Designing a minibinder against a phage tail protein

The target is a phage tail protein from an unclassified Sphingomonas, and the sequence used may represent just one domain of it.

Target sequence: MTKTIYSIGCVHVETGKSLPPTLTITADGIVESGGWTNPTLSKHIYITPPEDGVQGYDFVADEPDGMVIQVLTPVKTTYTDRQEDWVTAVAIHSATNTVTVTLAVSVTVP

The site consists mostly of beta strands, with adjoining loops. It offers nonpolar side chains, polar and acidic groups, and backbone atoms available for hydrogen bonding. The binder is a helical protein of 64 residues that meets this surface with its second and third helices and the loop between them.

Starting binder sequence: SEELRARIEALKEQYKDDPNLALWIGMQAEMFENSENYTEDQLEEQLQHSEKILAEAEAKKAAQ

A model of the two together, with the target as the first chain:
């Protein structure tokens, strides 16, 4: 069964200025036991773009289905996504916390 | 800030002999290495959250 991970540790976002523009999100965190598989981001889907410009994701993995060691265990994922034109930040959610990264504006600074 | 980074360094030393908690602290250190993407309030919130996780882990070990 796919579930949100326990806590987010670090999130890094790279913006690609291709057409269409892209986001590459690297996130790590912890789960409460060994045996979790398939860590990834689950993108939130909106009918109307959020007013605050935040694209949400759940950091999820498949929980173990057998005997496991009960120890805090790291998980990591890299996820590439299209940057919708309204997106100004990404928020990565876990069961216990959310880490929000504000995206840099695409301008050349002299 | 220097204060938050000093707290991270203290946690690294405190938990250096617990590999699972050291990994969690390392993730916090990595976030602070990329601190330009966050406000000071976000960094403080993350550190407080991580310290809560550490306290819960300590309580669980003490109950065994």
């Amino acid at each position: 069964m796919t579930k949100t991970i326990y806590s987010i540790g670090c999130v890094h976002v790279e913006t690609g200025k291709s057409l269409p523009p892209t986001l590459t999100i690297t996130a790590d965190g912890i789960v409460e036991s060994g045996g979790w598989t398939n860590p990834t981001l689950s993108k939130h889907i909106y009918i109307t773009p959020p007013e605050d410009g935040v694209q949400g994701y759940d950091f999820v993995a498949d929980e173990p289905d057998g005997m496991v060691i009960q120890v805090l265990t790291p998980v990591k994922t890299t996820y590439t996504d299209r940057q919708e034109d309204w997106v100004t930040a990404v928020a990565i959610h876990s069961a216990t916390n959310t880490v929000t990264v504000t995206l840099a504006v695409s301008v050349t600074v002299p | 800030s220097e204060e938050l980074r000093a707290r991270i360094e203290a946690l690294k030393e405190q938990y250096k002999d617990d590999p699972n908690l050291a990994l969690w602290i390392g993730m916090q250190a990595e976030m602070f290495e990329n601190s330009e993407n966050y406000t000071e309030d976000q960094l403080e919130e993350q550190l407080q959250h991580s310290e809560k996780i550490l306290a819960e882990a300590e309580a669980k070990k003490a109950a065994q």

All structures and binding outcomes described here are computer predictions, not measurements. Each variant is made from the current lead, initially the starting design, and compared with it.

The first variant is Leu21Arg, in the binder's second helix, where leucine only grazes the target's Leu72. With this change, predicted affinity for the target falls, and the leucine is kept. Arginine makes no lasting contact with the target. A charged group may be a poor neighbor for Leu72, though so marginal a contact explains little.

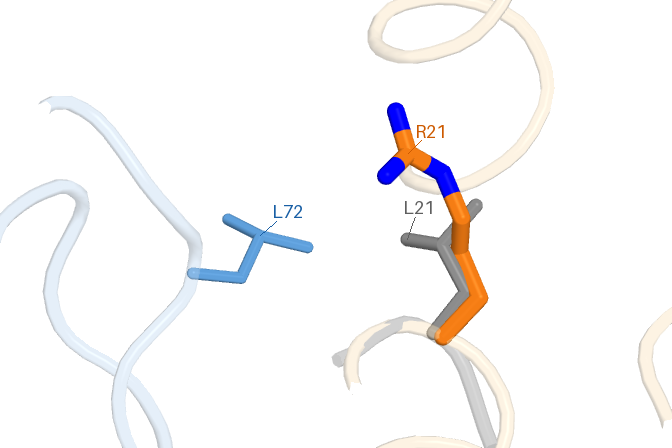
Leu21Arg beside the target's Leu72, with the old side chain in gray, the new one in orange and target residues in blue. Dashes in these pictures mark polar contacts in a single prediction; the discussion ignores those that don't recur across predictions.

Met31Gln/Tyr38Gln alters the second helix and the following loop. Met31 rests on the target's Cys10, while Tyr38 hydrogen-bonds to the backbone of the target's Val11 and lies against Val99 and Val101. The double substitution reduces computed affinity and is set aside. Gln31 stays on Cys10 and takes over the bond to Val11, and Gln38 bonds to the target's Thr100 backbone, which the binder's Gln42 releases. The backbones of binder Asn37 and target Thr102 also pair. These polar gains apparently cannot replace an aromatic ring covering the valines.

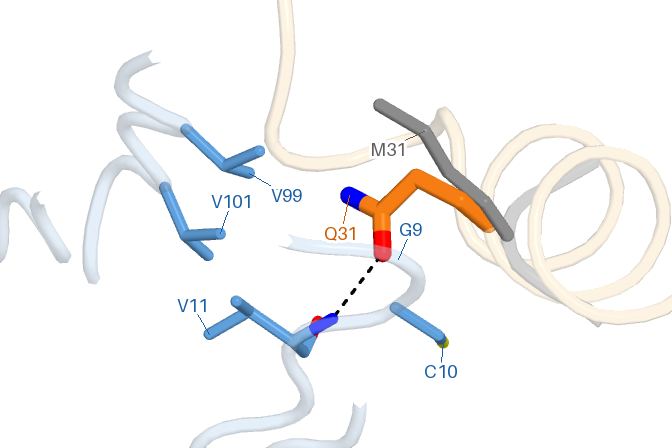
Met31Gln with the target's Gly9, Cys10, Val11, Val99 and Val101.

Trp24Tyr changes a second-helix residue that spreads across the target's Ser7, Ile8, Gly9 and Ile30. When it is applied, predicted binding persists essentially unchanged, and the current lead stands. Tyrosine keeps the contact with Ile30 and hydrogen-bonds to Ser7. The new bond plausibly offsets the smaller ring's reduced coverage.

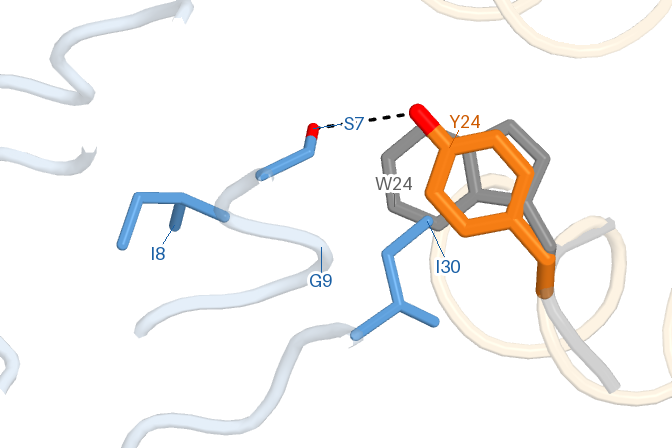
Trp24Tyr with the target's Ser7, Ile8, Gly9 and Ile30.

Met27Gln/Tyr38Arg replaces the loop tyrosine together with a second-helix methionine that lies over the target's Gly9, Asp28, Gly29, Ile30 and Pro74. After these changes, the binder is expected to show a large loss in affinity relative to the current lead. It cannot be placed reliably on the target, so no new contacts can be described. Making both anchoring residues more polar is a likely cause, but their shares cannot be separated.

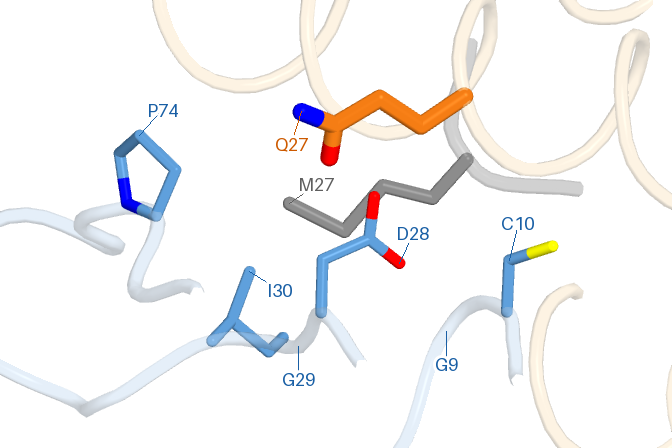
Met27Gln, with the variant laid onto the earlier design's pose, near the target's Gly9, Cys10, Asp28, Gly29, Ile30 and Pro74.

In Gln28Phe/Leu54Ala, the binder's Gln28 only brushes the target's Gly9, and Leu54, in the third helix, has no stable target contact. Calculations indicate that the pair is roughly neutral toward complex formation, and it is not adopted. Neither new side chain engages the target. The binder's Asn37 and Ala57 gain contacts with the target's Val101 and Leu72, respectively, while Met31 leaves the target's Cys10 and Glu56 loses its hydrogen bond to the target's Tyr6. These small shifts may cancel.

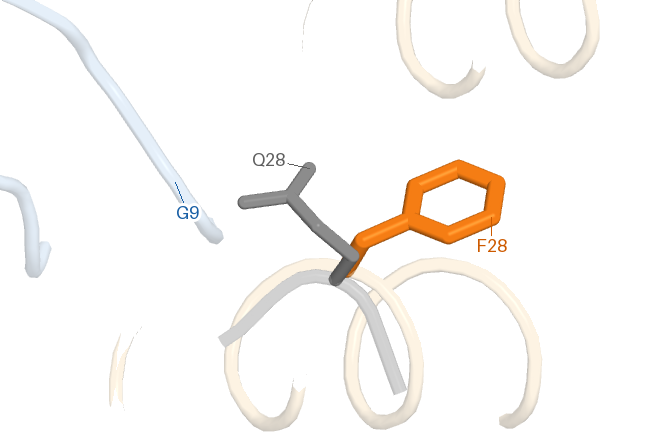
Gln28Phe near the target's Gly9.

Tyr38Leu changes only the loop residue that joins the target's Val11, Val99 and Val101. In the model, it seems to diminish affinity greatly, so tyrosine stays. Leucine scarcely reaches Val101 and has no hydroxyl to offer the Val11 backbone. Nonpolar character alone is evidently insufficient, and the position probably needs tyrosine's reach, flat ring and polar tip.

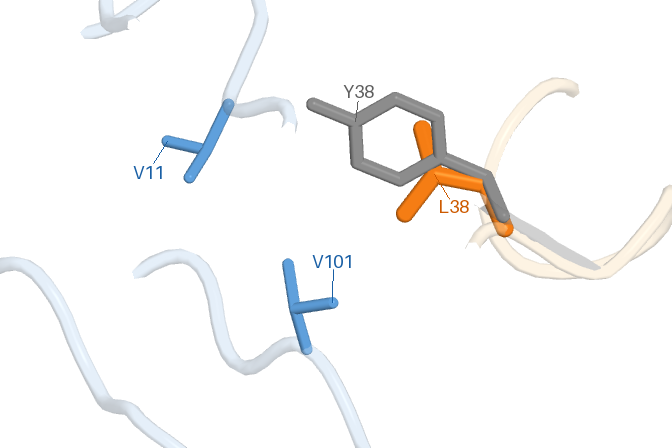
Tyr38Leu, with the old binder laid onto the new pose, near the target's Val11 and Val101.

Leu21Pro/Glu56Gln changes the leucine near the target's Leu72 and the third-helix glutamate bonded to the target's Tyr6. The modified binder's predicted affinity drops, and neither change is retained. Gln56 preserves the hydrogen bond, Pro21 makes no stable target contact, and the binder's Asn37 settles against the target's Val101. Proline can disturb a helix, which makes it a reasonable suspect, although this pair cannot establish that.

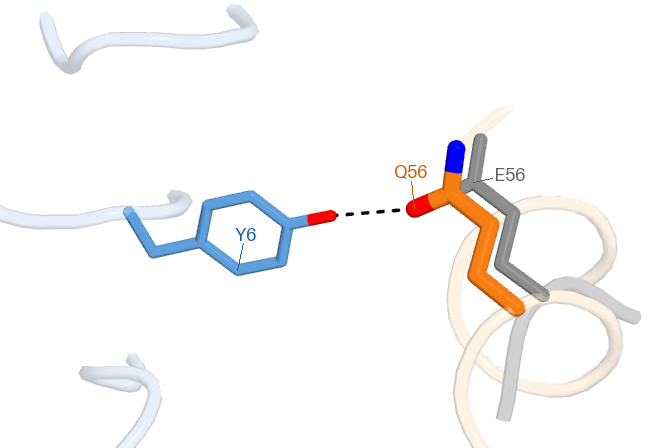
Glu56Gln beside the target's Tyr6.

Met27Lys puts a positive charge in place of the methionine spanning the target's Gly9, Asp28, Gly29, Ile30 and Pro74. The substitution sharply reduces computed affinity and is discarded. Lysine forms a salt bridge with Asp28 but gives up the rest of the patch and approaches the like charge of the target's Lys76. Despite new contacts elsewhere, the binder's Trp24 also slips off the target's Ser7 and Ile8. Glycines leave a shallow surface that a flexible, nonpolar side chain can cover, and a salt bridge appears to be a poor exchange for that fit.

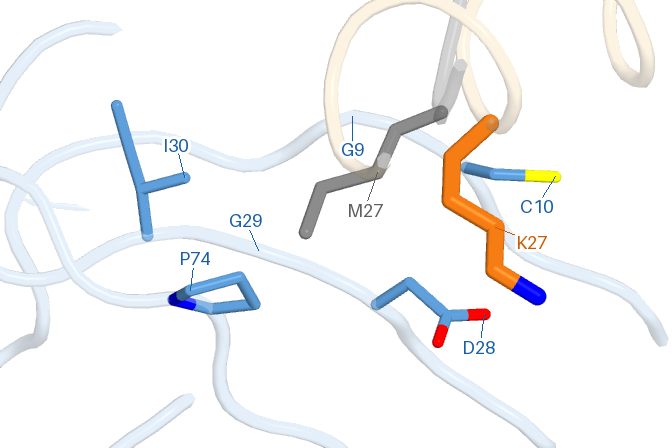
Met27Lys with the target's Gly9, Cys10, Asp28, Gly29, Ile30 and Pro74.

Met27Phe/Gln46Glu changes the same methionine and a third-helix glutamine that hydrogen-bonds to the target's Asn97 and to the backbone of Ile8 and Gly9. With both applied, predicted binding weakens greatly, and the current lead stands. Phe27 rests only on the target's Asp28, and Glu46 keeps only the bond to Asn97. New contacts from the binder's Asn20, Leu21 and Trp24 do not compensate. The rigid ring may fit poorly, and glutamate lacks glutamine's hydrogen-bond donor, so either change could be responsible.

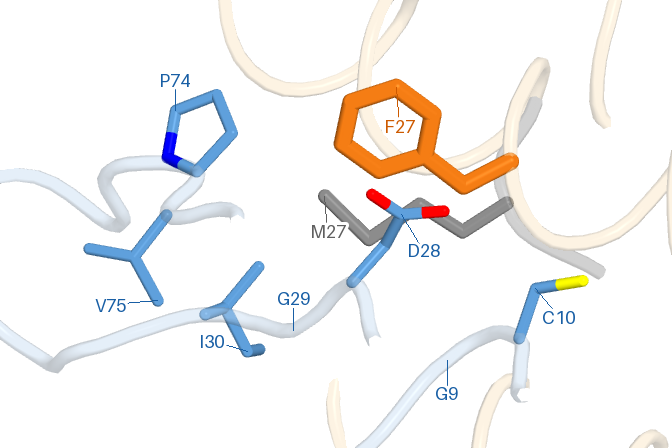
Met27Phe with the target's Gly9, Cys10, Asp28, Gly29, Ile30, Pro74 and Val75.

Asn34Leu/Gln46Leu replaces that glutamine along with a second-helix asparagine that lightly touches the target's Cys10 and His12. The variant is expected to suffer a large loss in affinity against the current lead. No dependable bound arrangement emerges. Leucine cannot reproduce the hydrogen bonds of Gln46, which is a plausible explanation, but Asn34Leu may also contribute.

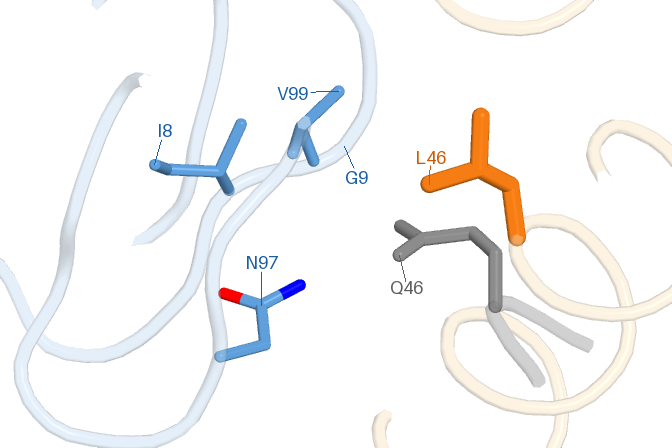
Gln46Leu with the target's Ile8, Gly9, Asn97 and Val99.

Leu21Val/Tyr38Ser shrinks both the residue beside the target's Leu72 and the one covering its Val99 and Val101. Calculations indicate that this strongly disfavors complex formation, and the variant is dropped. Val21 packs against Leu72, but Ser38 hardly reaches the target's Val11 and Val101. The binder shifts, with Trp24 moving from the target's Ser7 and Ile8 toward Asp28 and Gly29. Serine's hydroxyl probably sits on too short a side chain to stand in for tyrosine's, though the effect of Val21 is not isolated.

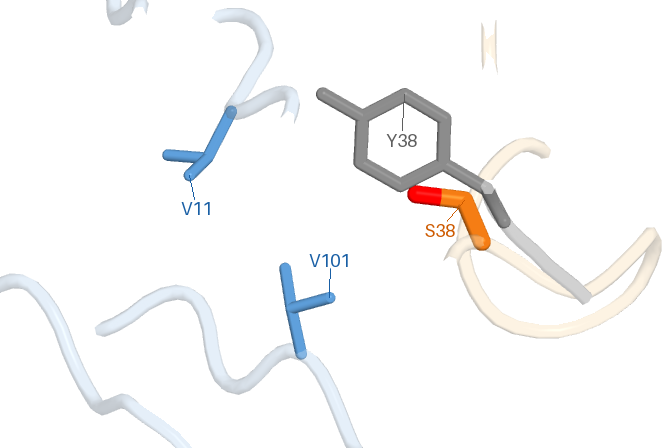
Tyr38Ser, with the old binder laid onto the new pose, near the target's Val11 and Val101.

Ile53Val/Lys60Arg lies in the third helix, where Ile53 rests on the target's Tyr6 and Lys60 has no persistent target contact. In the model, the pair seems to enhance affinity, and this variant becomes the current lead. Val53 remains on Tyr6, while Arg60 lies against the target's Glu32 and forms a salt bridge. The binder's Asn20 gains a hydrogen bond to the target's Leu72 backbone and a contact with Pro74, although Met31 loosens from the target's Cys10 and Glu56 loses its bond to Tyr6. Arginine's long reach and broad charged group suit a glutamate at the rim and may explain the gain, but neither change is tested alone.

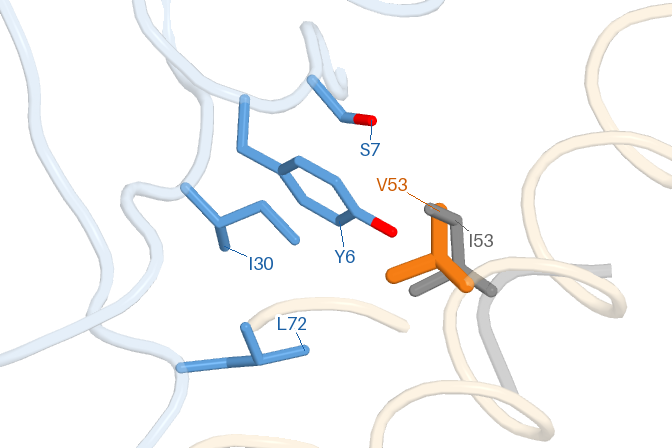
Ile53Val with the target's Tyr6, Ser7, Ile30 and Leu72.

Tyr38Gln is next made alone in the new lead, where tyrosine still bonds to the target's Val11 and covers Val99 and Val101. Predicted affinity falls steeply, and tyrosine is kept. Glutamine touches only Val101, while the binder's Met31 returns to the target's Cys10. Losing both the backbone bond and much of the packing probably accounts for the result.

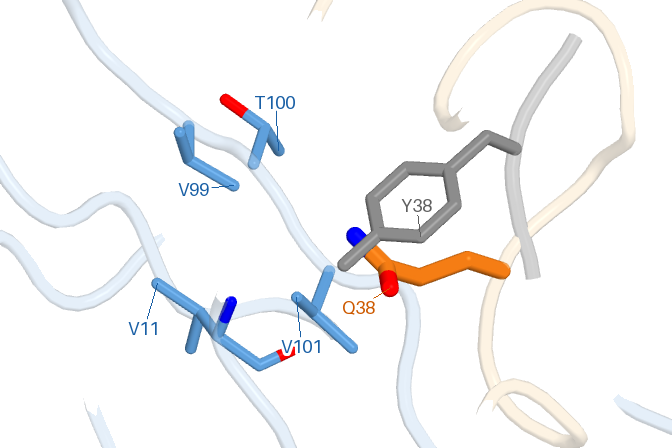
Tyr38Gln with the target's Val11, Val99, Thr100 and Val101.

Met31Gln/Tyr38Gln is then repeated in this lead, where Tyr38 holds its usual contacts and Met31 only skims the target's Gly9, Cys10 and Val99. The pair reduces computed affinity and is again set aside. As before, Gln31 bonds to the target's Val11, Gln38 replaces Gln42 at the target's Thr100, and binder Asn37 pairs with target Thr102. The predicted loss is smaller than with Tyr38Gln alone, suggesting that Gln31 partly compensates by supplying the missing bond to Val11.

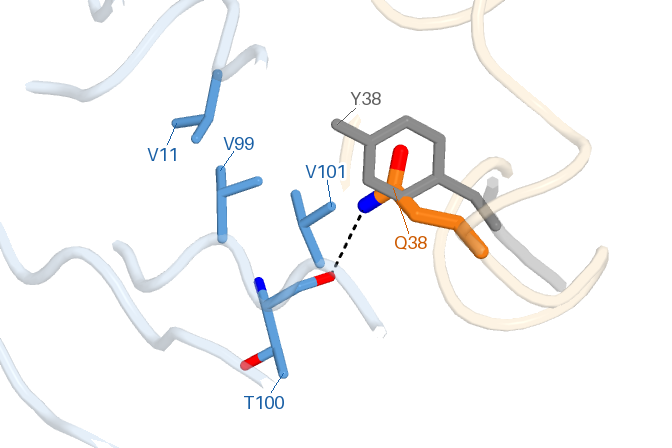
Tyr38Gln, as part of the double variant, with the target's Val11, Val99, Thr100 and Val101.

Trp24Tyr/Met31Gln changes the tryptophan over the target's Ser7, Ile8, Gly9 and Ile30, together with the methionine near its Cys10. When both are applied, predicted binding weakens, so the current lead remains. Tyr24 again bonds to Ser7 and rests on Ile30. Gln31 packs against Cys10 without bonding to the target's Val11, and the binder's Arg60 loses its packing on the target's Glu32. Since Trp24Tyr was about neutral in the starting design, suspicion falls on Gln31.

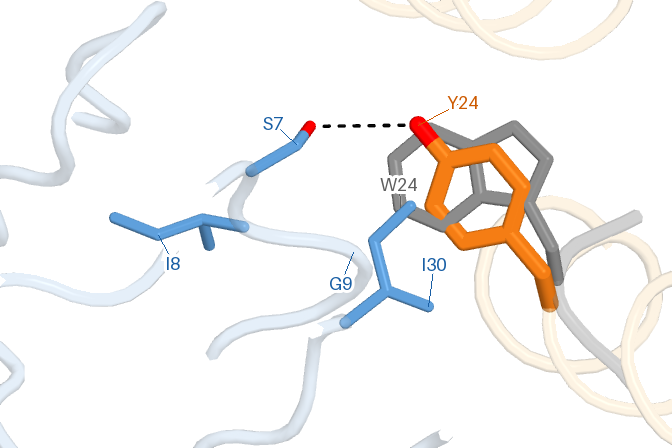
Trp24Tyr with the target's Ser7, Ile8, Gly9 and Ile30.

Met31Gln alone replaces the methionine that skims the target's Gly9, Cys10 and Val99. The binder is expected to lose affinity relative to the current lead, and methionine stays. Gln31 packs against Cys10, but the binder's Asn20 and Leu23 leave the target's Pro74, and Arg60 no longer packs on the target's Glu32. With Tyr38 already bonded to the target's Val11, the new amide may be left without a partner in fairly nonpolar surroundings.

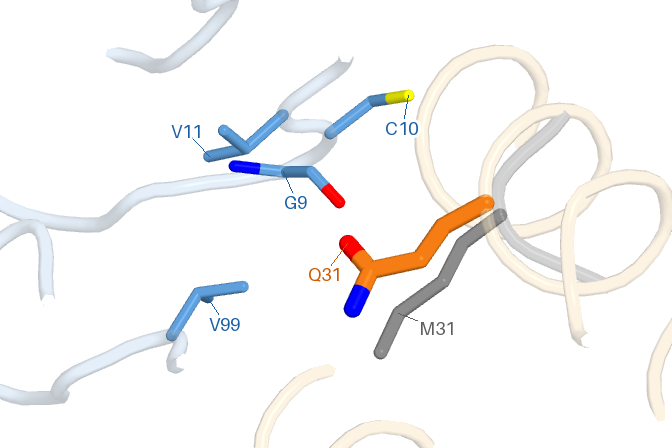
Met31Gln with the target's Gly9, Cys10, Val11 and Val99.

Phe32Leu changes a residue in the binder's second helix that has no stable contact with the target. Calculations indicate that it favors complex formation, and it is carried forward. Leucine does not engage the target either, so direct contacts do not explain the gain. An effect on the packing of the binder's own helices is possible.

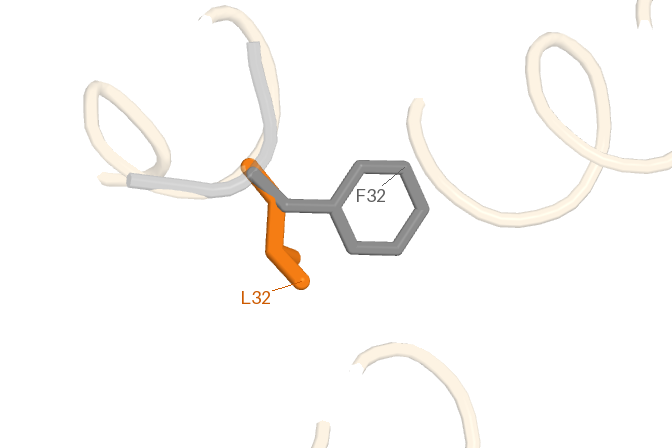
Phe32Leu, with no target residue close enough to be drawn.

The best design overall is Phe32Leu/Ile53Val/Lys60Arg. Its interface is modelled with confidence, and it is predicted to bind far better than the starting design.

Final binder sequence: SEELRARIEALKEQYKDDPNLALWIGMQAEMLENSENYTEDQLEEQLQHSEKVLAEAEARKAAQ

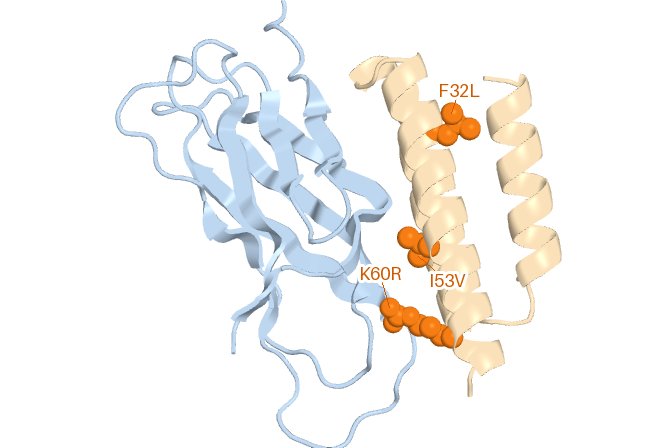
The whole final complex, with the target in pale blue, the binder in pale orange and the side chains that differ from the start as orange spheres.

The predictions favor a binder that covers this target's shallow strand surface while hydrogen-bonding to its exposed backbone. Binder position 38 calls for tyrosine, which covers the target's Val99 and Val101 and bonds to Val11. Position 27 favors flexible, nonpolar methionine over the target's Gly9, Gly29 and Pro74. Position 24 is served by an aromatic ring against the target's Ile30, with tryptophan and tyrosine about equal in the starting design. Glutamine at 46 suits the target's Ile8 and Gly9 backbone and Asn97, although it is only replaced alongside other changes.

Around this center, the binder's Gln42 and His49 keep their polar contacts, with the target's Thr100 and with its Ser7 and Thr96, respectively, but neither is varied. At the rim, the predictions favor Val53 on the target's Tyr6 together with Arg60 at its Glu32, and away from the interface they favor leucine at binder position 32. They disfavor replacing Tyr38, placing lysine at 27, glutamine at 31 or arginine at 21, and in general giving up close packing at the center for a new salt bridge or hydrogen bond.